Engineer: The target is Candida albicans uL24, a protein of the large ribosomal subunit. The site spans helices, strands and loops, and our binder is an 80-residue minibinder.

Target sequence: MAKISQDVSSSRSKARKAYFTASSVERRVLLSAPLSKELRQQYNVKSLPIRQNDEVLVVRGSKKGSEGKVNSVYRLKFAIQVDKLQKEKSNGASVPINIHPSKVVITKLHLDKDRKALIQRKGGKAE

Starting binder: DELVLKALRYNARAHFGLEPGDDDGEEIYLTRKQFKDFLMNLFPDVPDEDVEEEVDDFFEKYGKKEKNSLEEFYEFVKSQ

Predicted complex (target, then binder):
Amino acid sequence: MAKISQDVSSSRSKARKAYFTASSVERRVLLSAPLSKELRQQYNVKSLPIRQNDEVLVVRGSKKGSEGKVNSVYRLKFAIQVDKLQKEKSNGASVPINIHPSKVVITKLHLDKDRKALIQRKGGKAE
Amino acid sequence: DELVLKALRYNARAHFGLEPGDDDGEEIYLTRKQFKDFLMNLFPDVPDEDVEEEVDDFFEKYGKKEKNSLEEFYEFVKSQ
């Protein structure tokens, strides 16, 4: 590609656009959940991308007040499934309920090496 | 689009120490500095310098206002 002054400015704008696309914003906000007040004080981090084995409290919707462990995270559908939150079909079968992470608060963190590193990058305490 | 705006508002309320509640409350307006702080936390894998430049570009596009809304920010990233 020809390298004129306008191309350099366009390349820098393209580099920022790789981070700040609509899809990137969507993924980060739709897959993140805020931490409980106690966890925010303990880890000095306000929100984290939700992970399997986290414990969450549902704070919105028909399941408000329910608490449980995250069994599954569906990143393409922006949904989680929480242990024992199920809906019965008309044929009597139980199916998991999909819950958006924006409707929950993380009450207990599942910590592994990657999670601790993420907490430290956010300026928190990983212990 | 409406789910993303609700999630943005929910995350911003949590970030600034407001109670996480229903998202059909007031729209959230942030200063340039508050947007930088919020986005640095939301994008911890992105250099702070790049976050600051994106926020500066956003505020320049949406005029010389002290505060801009999260809805305007979402429209900004969709238009890019």

Analyst: The site mixes hydrophobic residues, such as the target's F20, V29 and P34, with basic ones, such as R16, R60 and K122. All structures and binding effects here are computed predictions, not experimental findings.

Engineer: What comes of the binder substitutions Y10F in helix 1 and D50F in helix 3?

Analyst: They are predicted to strengthen binding, and this variant becomes the working design. F10 gives up tyrosine's hydrogen bond to the target's V104 backbone but adds packing against V59, R60 and K103. Where D50 hardly reached the target, F50 lies against R12, A15, R16 and Y19. Either ring could account for the gain.

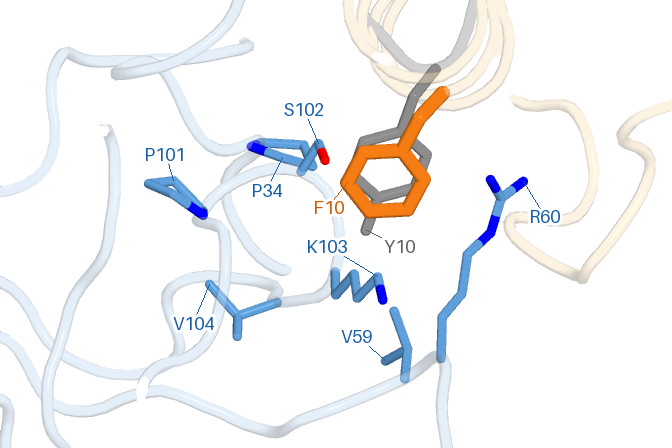
Y10F, with the old side chain gray, the new one orange, and target residues including P34, V59 and R60 blue. Each close-up shows one of several predicted models, with close polar atoms joined by dashes; the text follows the consensus of the predictions, so the two can differ.

Engineer: And F10Y with the loop substitution D24E?

Analyst: That variant ranks lower. E24 forms a salt bridge with target R60, while Y10 trades packing on V59, R60 and K103 for hydrogen bonds to the target's backbone. The packing may be worth more, though neither substitution is isolated.

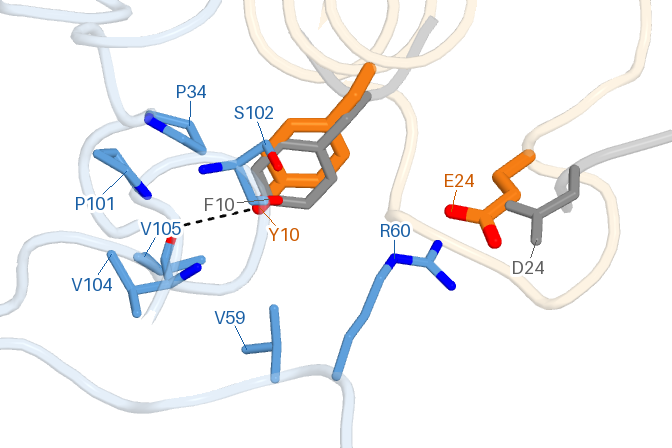
F10Y and D24E beside target P34, R60, S102 and V104.

Engineer: What about N11H in helix 1, M40I in helix 2, and P20L and P44V in loops?

Analyst: Predicted binding is much stronger, and all four are carried forward. N11 only grazed the target, whereas H11 hydrogen-bonds to the backbone of V29 and S32 and rests against S32 and A33. V44 adds target P49 to its packing on L118 and K122. L20 keeps a backbone hydrogen bond to target R60, and I40 makes little contact. H11 looks important, but the credit is shared.

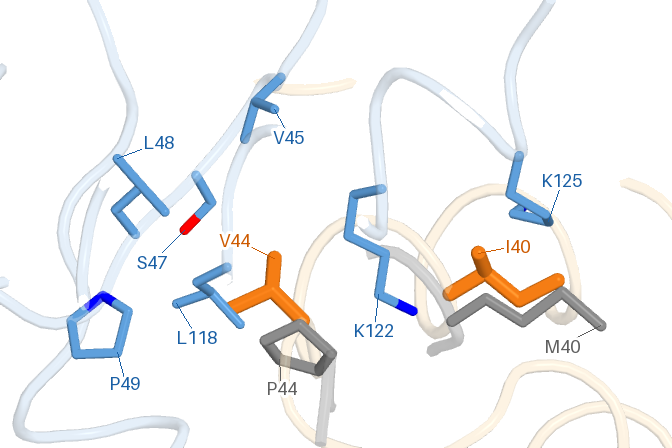
P44V and M40I near target P49, L118 and K122.

Engineer: Does D23E, in a loop, matter?

Analyst: The ranking is essentially unchanged, so D23 stays. Its salt bridge to target R60 disappears, but binder D24 pairs with R60 and binder D22 with K64, which probably compensates.

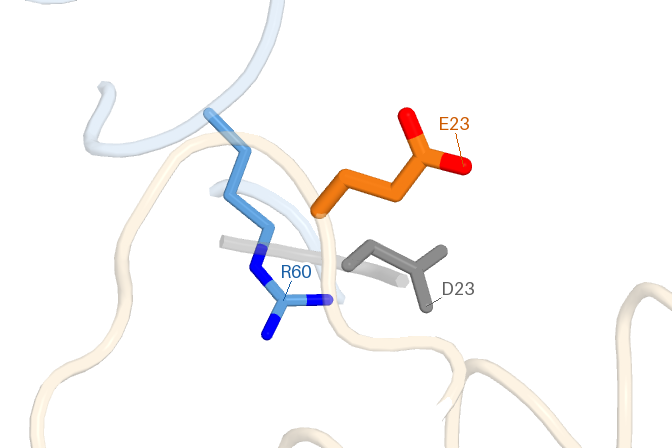
D23E and target R60.

Engineer: How do E54L in helix 3 and Y74H in helix 4 fare?

Analyst: They are predicted to weaken binding. Leucine still touches target F20 but cannot make glutamate's salt bridges to R16 and K17. The shorter H74 loses the hydrogen bond to target E26. Either loss could matter.

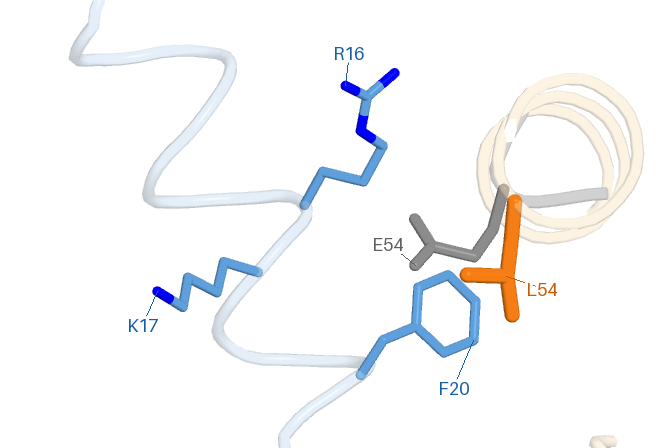
E54L with target R16, K17 and F20.

Engineer: And V44P alone?

Analyst: It ranks slightly lower. Proline gains a backbone hydrogen bond to target R121 but leaves P49. Valine's packing therefore seems a modest benefit, too small to explain the earlier large gain.

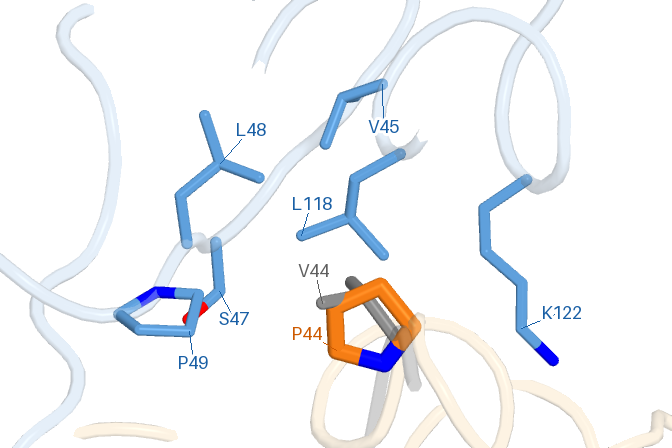
V44P among target P49, L118 and K122.

Engineer: What happens with F10E, H11M and H15W in helix 1, plus E53K in helix 3?

Analyst: The calculation strongly disfavors them. E10 swaps the ring's broad packing for a salt bridge to target R60, and M11 lacks histidine's hydrogen bonds. K53 puts a positive charge where glutamate paired with target R12 and R16. Any of these could outweigh W15's new backbone hydrogen bond to target K46.

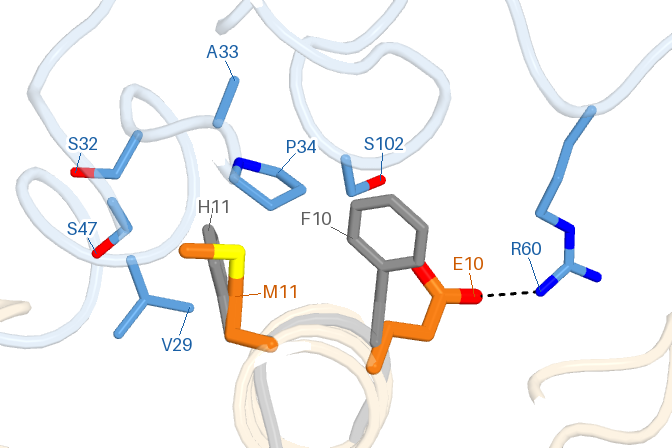
H11M and F10E near target S32, A33, P34 and R60.

Engineer: How about H11N, V44A, F50D and Y74W?

Analyst: Predicted binding is weaker. N11 loses the hydrogen bonds to the target's backbone, A44 falls short of target P49, and D50 no longer covers target R12 and A15. W74 shifts from target E26 to A22 and V25. The cost cannot be assigned to one position.

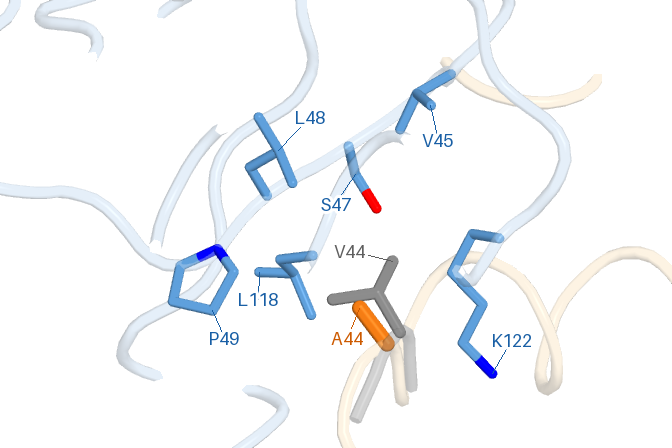
V44A beside target P49, L118 and K122.

Engineer: And V4E with H15Q, both in helix 1?

Analyst: Predicted binding holds about level, and neither is kept. E4 still rests on target E26 and L30 despite the like charge of E26, and Q15 preserves the contact with target K46. Both positions appear fairly tolerant.

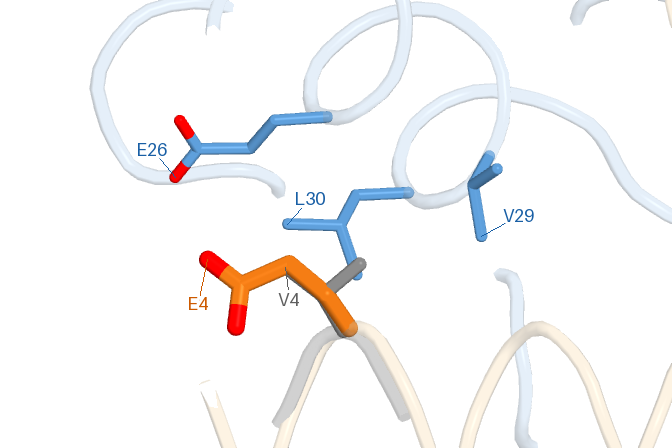
V4E with target E26, V29 and L30.

Engineer: What do H15F, D23E, F50E and E54G do?

Analyst: They are predicted to destabilize the complex. E50 loses the ring's packing on target R12, A15 and R16, while glycine removes the salt bridges to R16 and K17 and may loosen helix 3. Binder F43 and V46 also leave target F20. F15 and E23 make backbone hydrogen bonds, apparently without making up the difference.

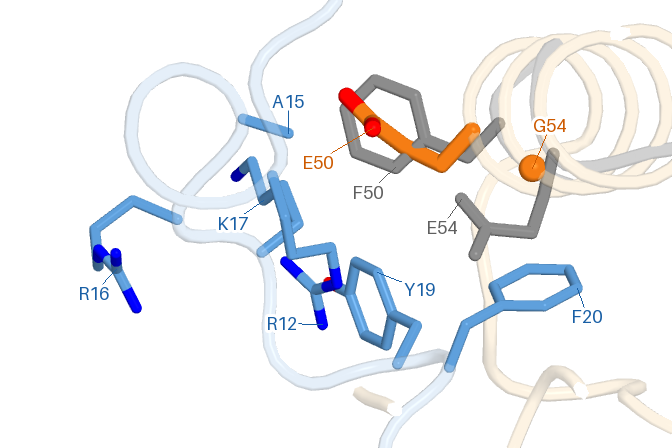
F50E and E54G facing target R12, R16, K17, Y19 and F20.

Engineer: Suppose we make F10D and I40E.

Analyst: The pair ranks lower. D10 forms salt bridges with target R60 and K103 and a hydrogen bond with S102, but abandons P34 and V59. E40 adds a backbone hydrogen bond to target K122. Charge pairing seems a poor replacement for hydrophobic cover, although E40 may share the blame.

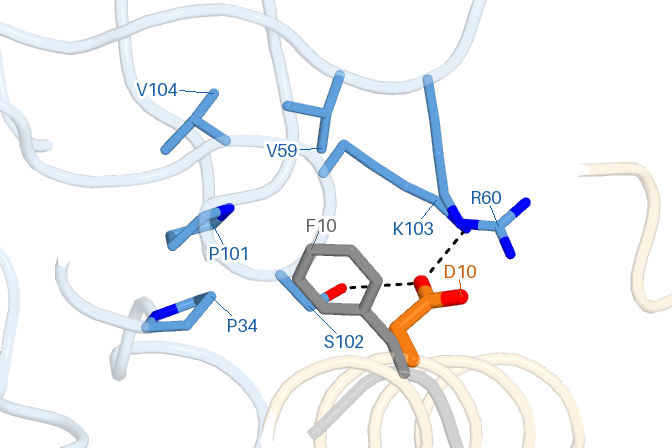
F10D among target P34, V59, R60, S102 and K103.

Engineer: What of H11N, V44A and Y74W with the loop substitution D22E?

Analyst: This variant is disfavored by the calculation. E22 reaches the backbone of target G61, but the H11 and Y74 hydrogen bonds vanish, as does V44's contact with target P49. Binder F50 is intact here, suggesting those losses carry a cost of their own.

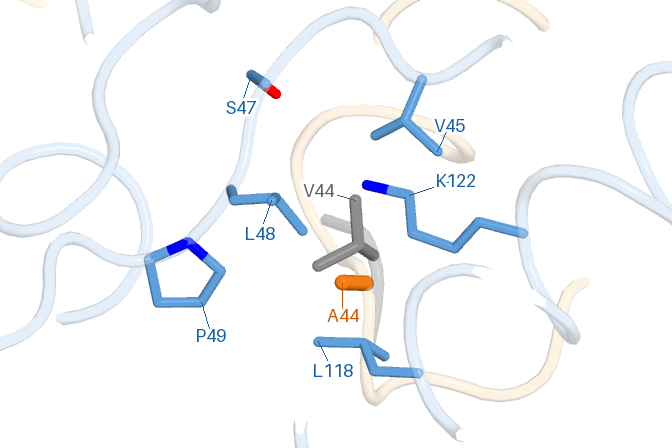
V44A near target L48, P49, L118 and K122.

Engineer: And K78L in helix 4?

Analyst: It ranks slightly higher and joins the working design. Lysine and leucine both merely brush target A22, and binder Y74 loses contact with target E26, so the contacts do not explain the gain.

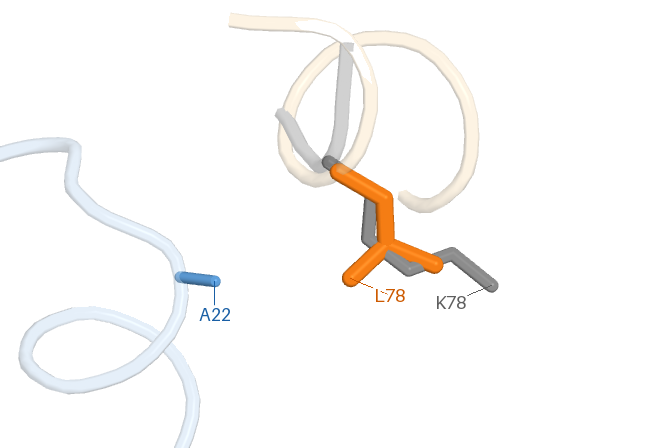
K78L and target A22.

Engineer: How does D22E do alongside V44I?

Analyst: It ranks about the same, so the working design stands. I44 exchanges target P49 for V45 and L48 while keeping L118 and K122, and E22 again hydrogen-bonds to target G61. Position 44 seems to accept either branched hydrophobic side chain.

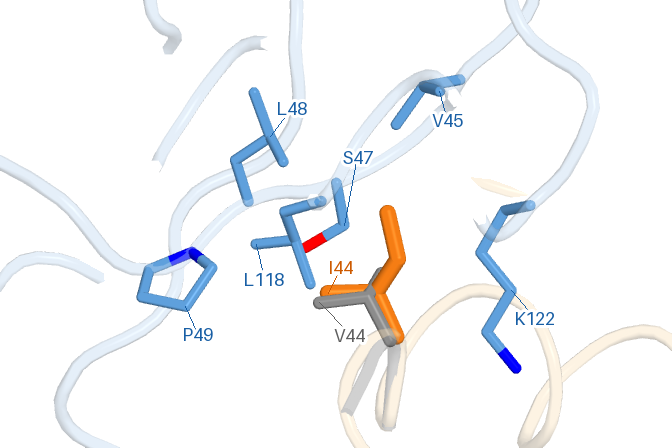
V44I with target V45, L48, P49 and L118.

Engineer: What about H11Y by itself?

Analyst: It is predicted to weaken binding greatly. Yet tyrosine keeps the hydrogen bonds to the backbone of target V29 and S32, adds A33, and packs more widely. The contacts give no explanation, though the larger ring may fit only with strain.

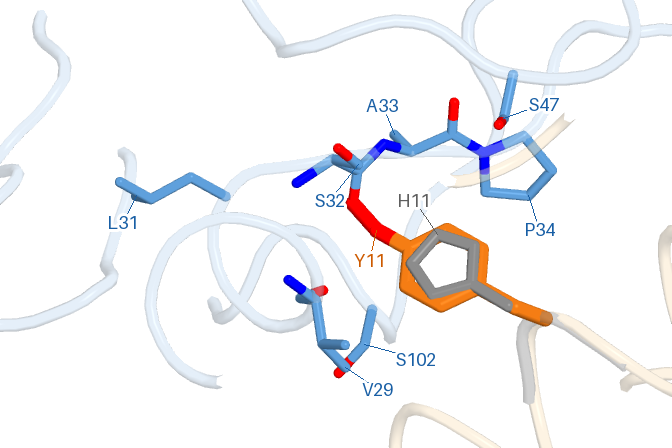
H11Y beside target V29, S32, A33 and P34.

Engineer: And A7M and A14Y in helix 1, with V44E and P47V in the loop after helix 2?

Analyst: They rank far lower, and the binder cannot be placed reliably. Previously, A14 sat against target P34, V44 against P49 and L118, and P47 against Y19. Bulk replacing the alanines, or charge in a hydrophobic patch, might disrupt the fit, but that is conjecture.

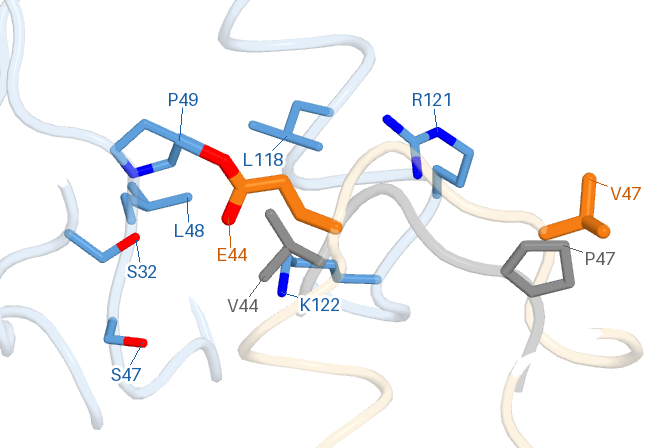
V44E and P47V with target P49, L118, R121 and K122.

Engineer: What follows from H15F and I40F, with D48S and F50E in helix 3?

Analyst: Predicted binding weakens. S48 drops the salt bridge to target K122, and E50 leaves target R12 and A15 uncovered. F40's packing on target K122 and F15's backbone hydrogen bond to target K46 apparently fail to compensate.

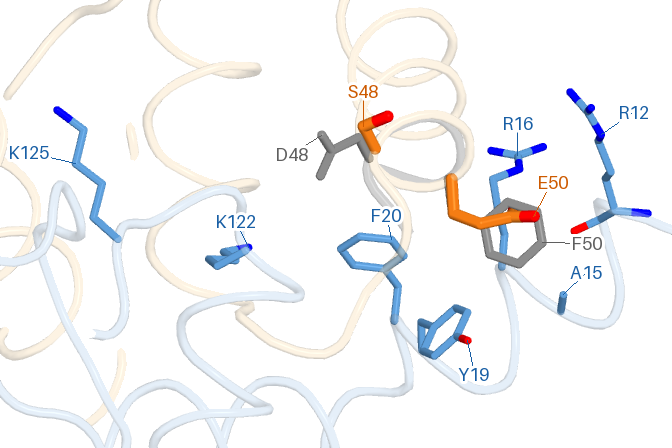
F50E and D48S near target R12, R16, Y19 and K122.

Engineer: And V44P with F50D?

Analyst: Together they are predicted to destabilize the complex severely. P44 loses target P49, and D50 retains only target Y19. Since V44P alone cost little in a nearly identical design, losing F50 is probably the larger part.

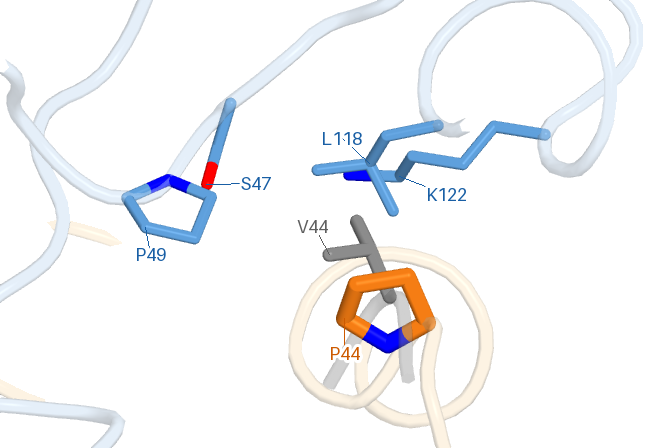
V44P beside target S47, P49, L118 and K122.

Engineer: Which design comes out best overall?

Analyst: The one carrying Y10F, N11H, P20L, M40I, P44V, D50F and K78L. It ranks far above the start, and its interface is predicted with confidence.

Final binder: DELVLKALRFHARAHFGLELGDDDGEEIYLTRKQFKDFLINLFVDVPDEFVEEEVDDFFEKYGKKEKNSLEEFYEFVLSQ

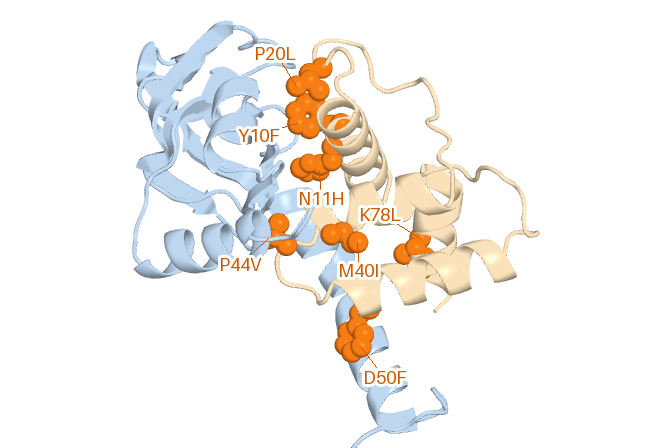
The whole final complex, with the target pale blue, the binder pale orange, and side chains that differ from the start as orange spheres.

Engineer: So what does this target want from a binder?

Analyst: The predictions favor phenylalanine at binder position 10, against target P34 and V59, and at 50, across target R12, A15, R16 and Y19. They favor histidine at 11, hydrogen-bonded to the target's backbone, and valine or isoleucine at 44, by target L118. Around these, the best design keeps F43 and V46 on target F20, and E53, E54 and D57 paired with the basic target helix that carries R16.

They disfavor tyrosine at 11, despite its extra contacts. Every variant that replaces F10 or F50 with an acid also ranks lower, even with arginines nearby, though always alongside other substitutions. More tentatively, the predictions argue against bulk at 7 and 14, charge at 44, and losing the acids at 53 and 54.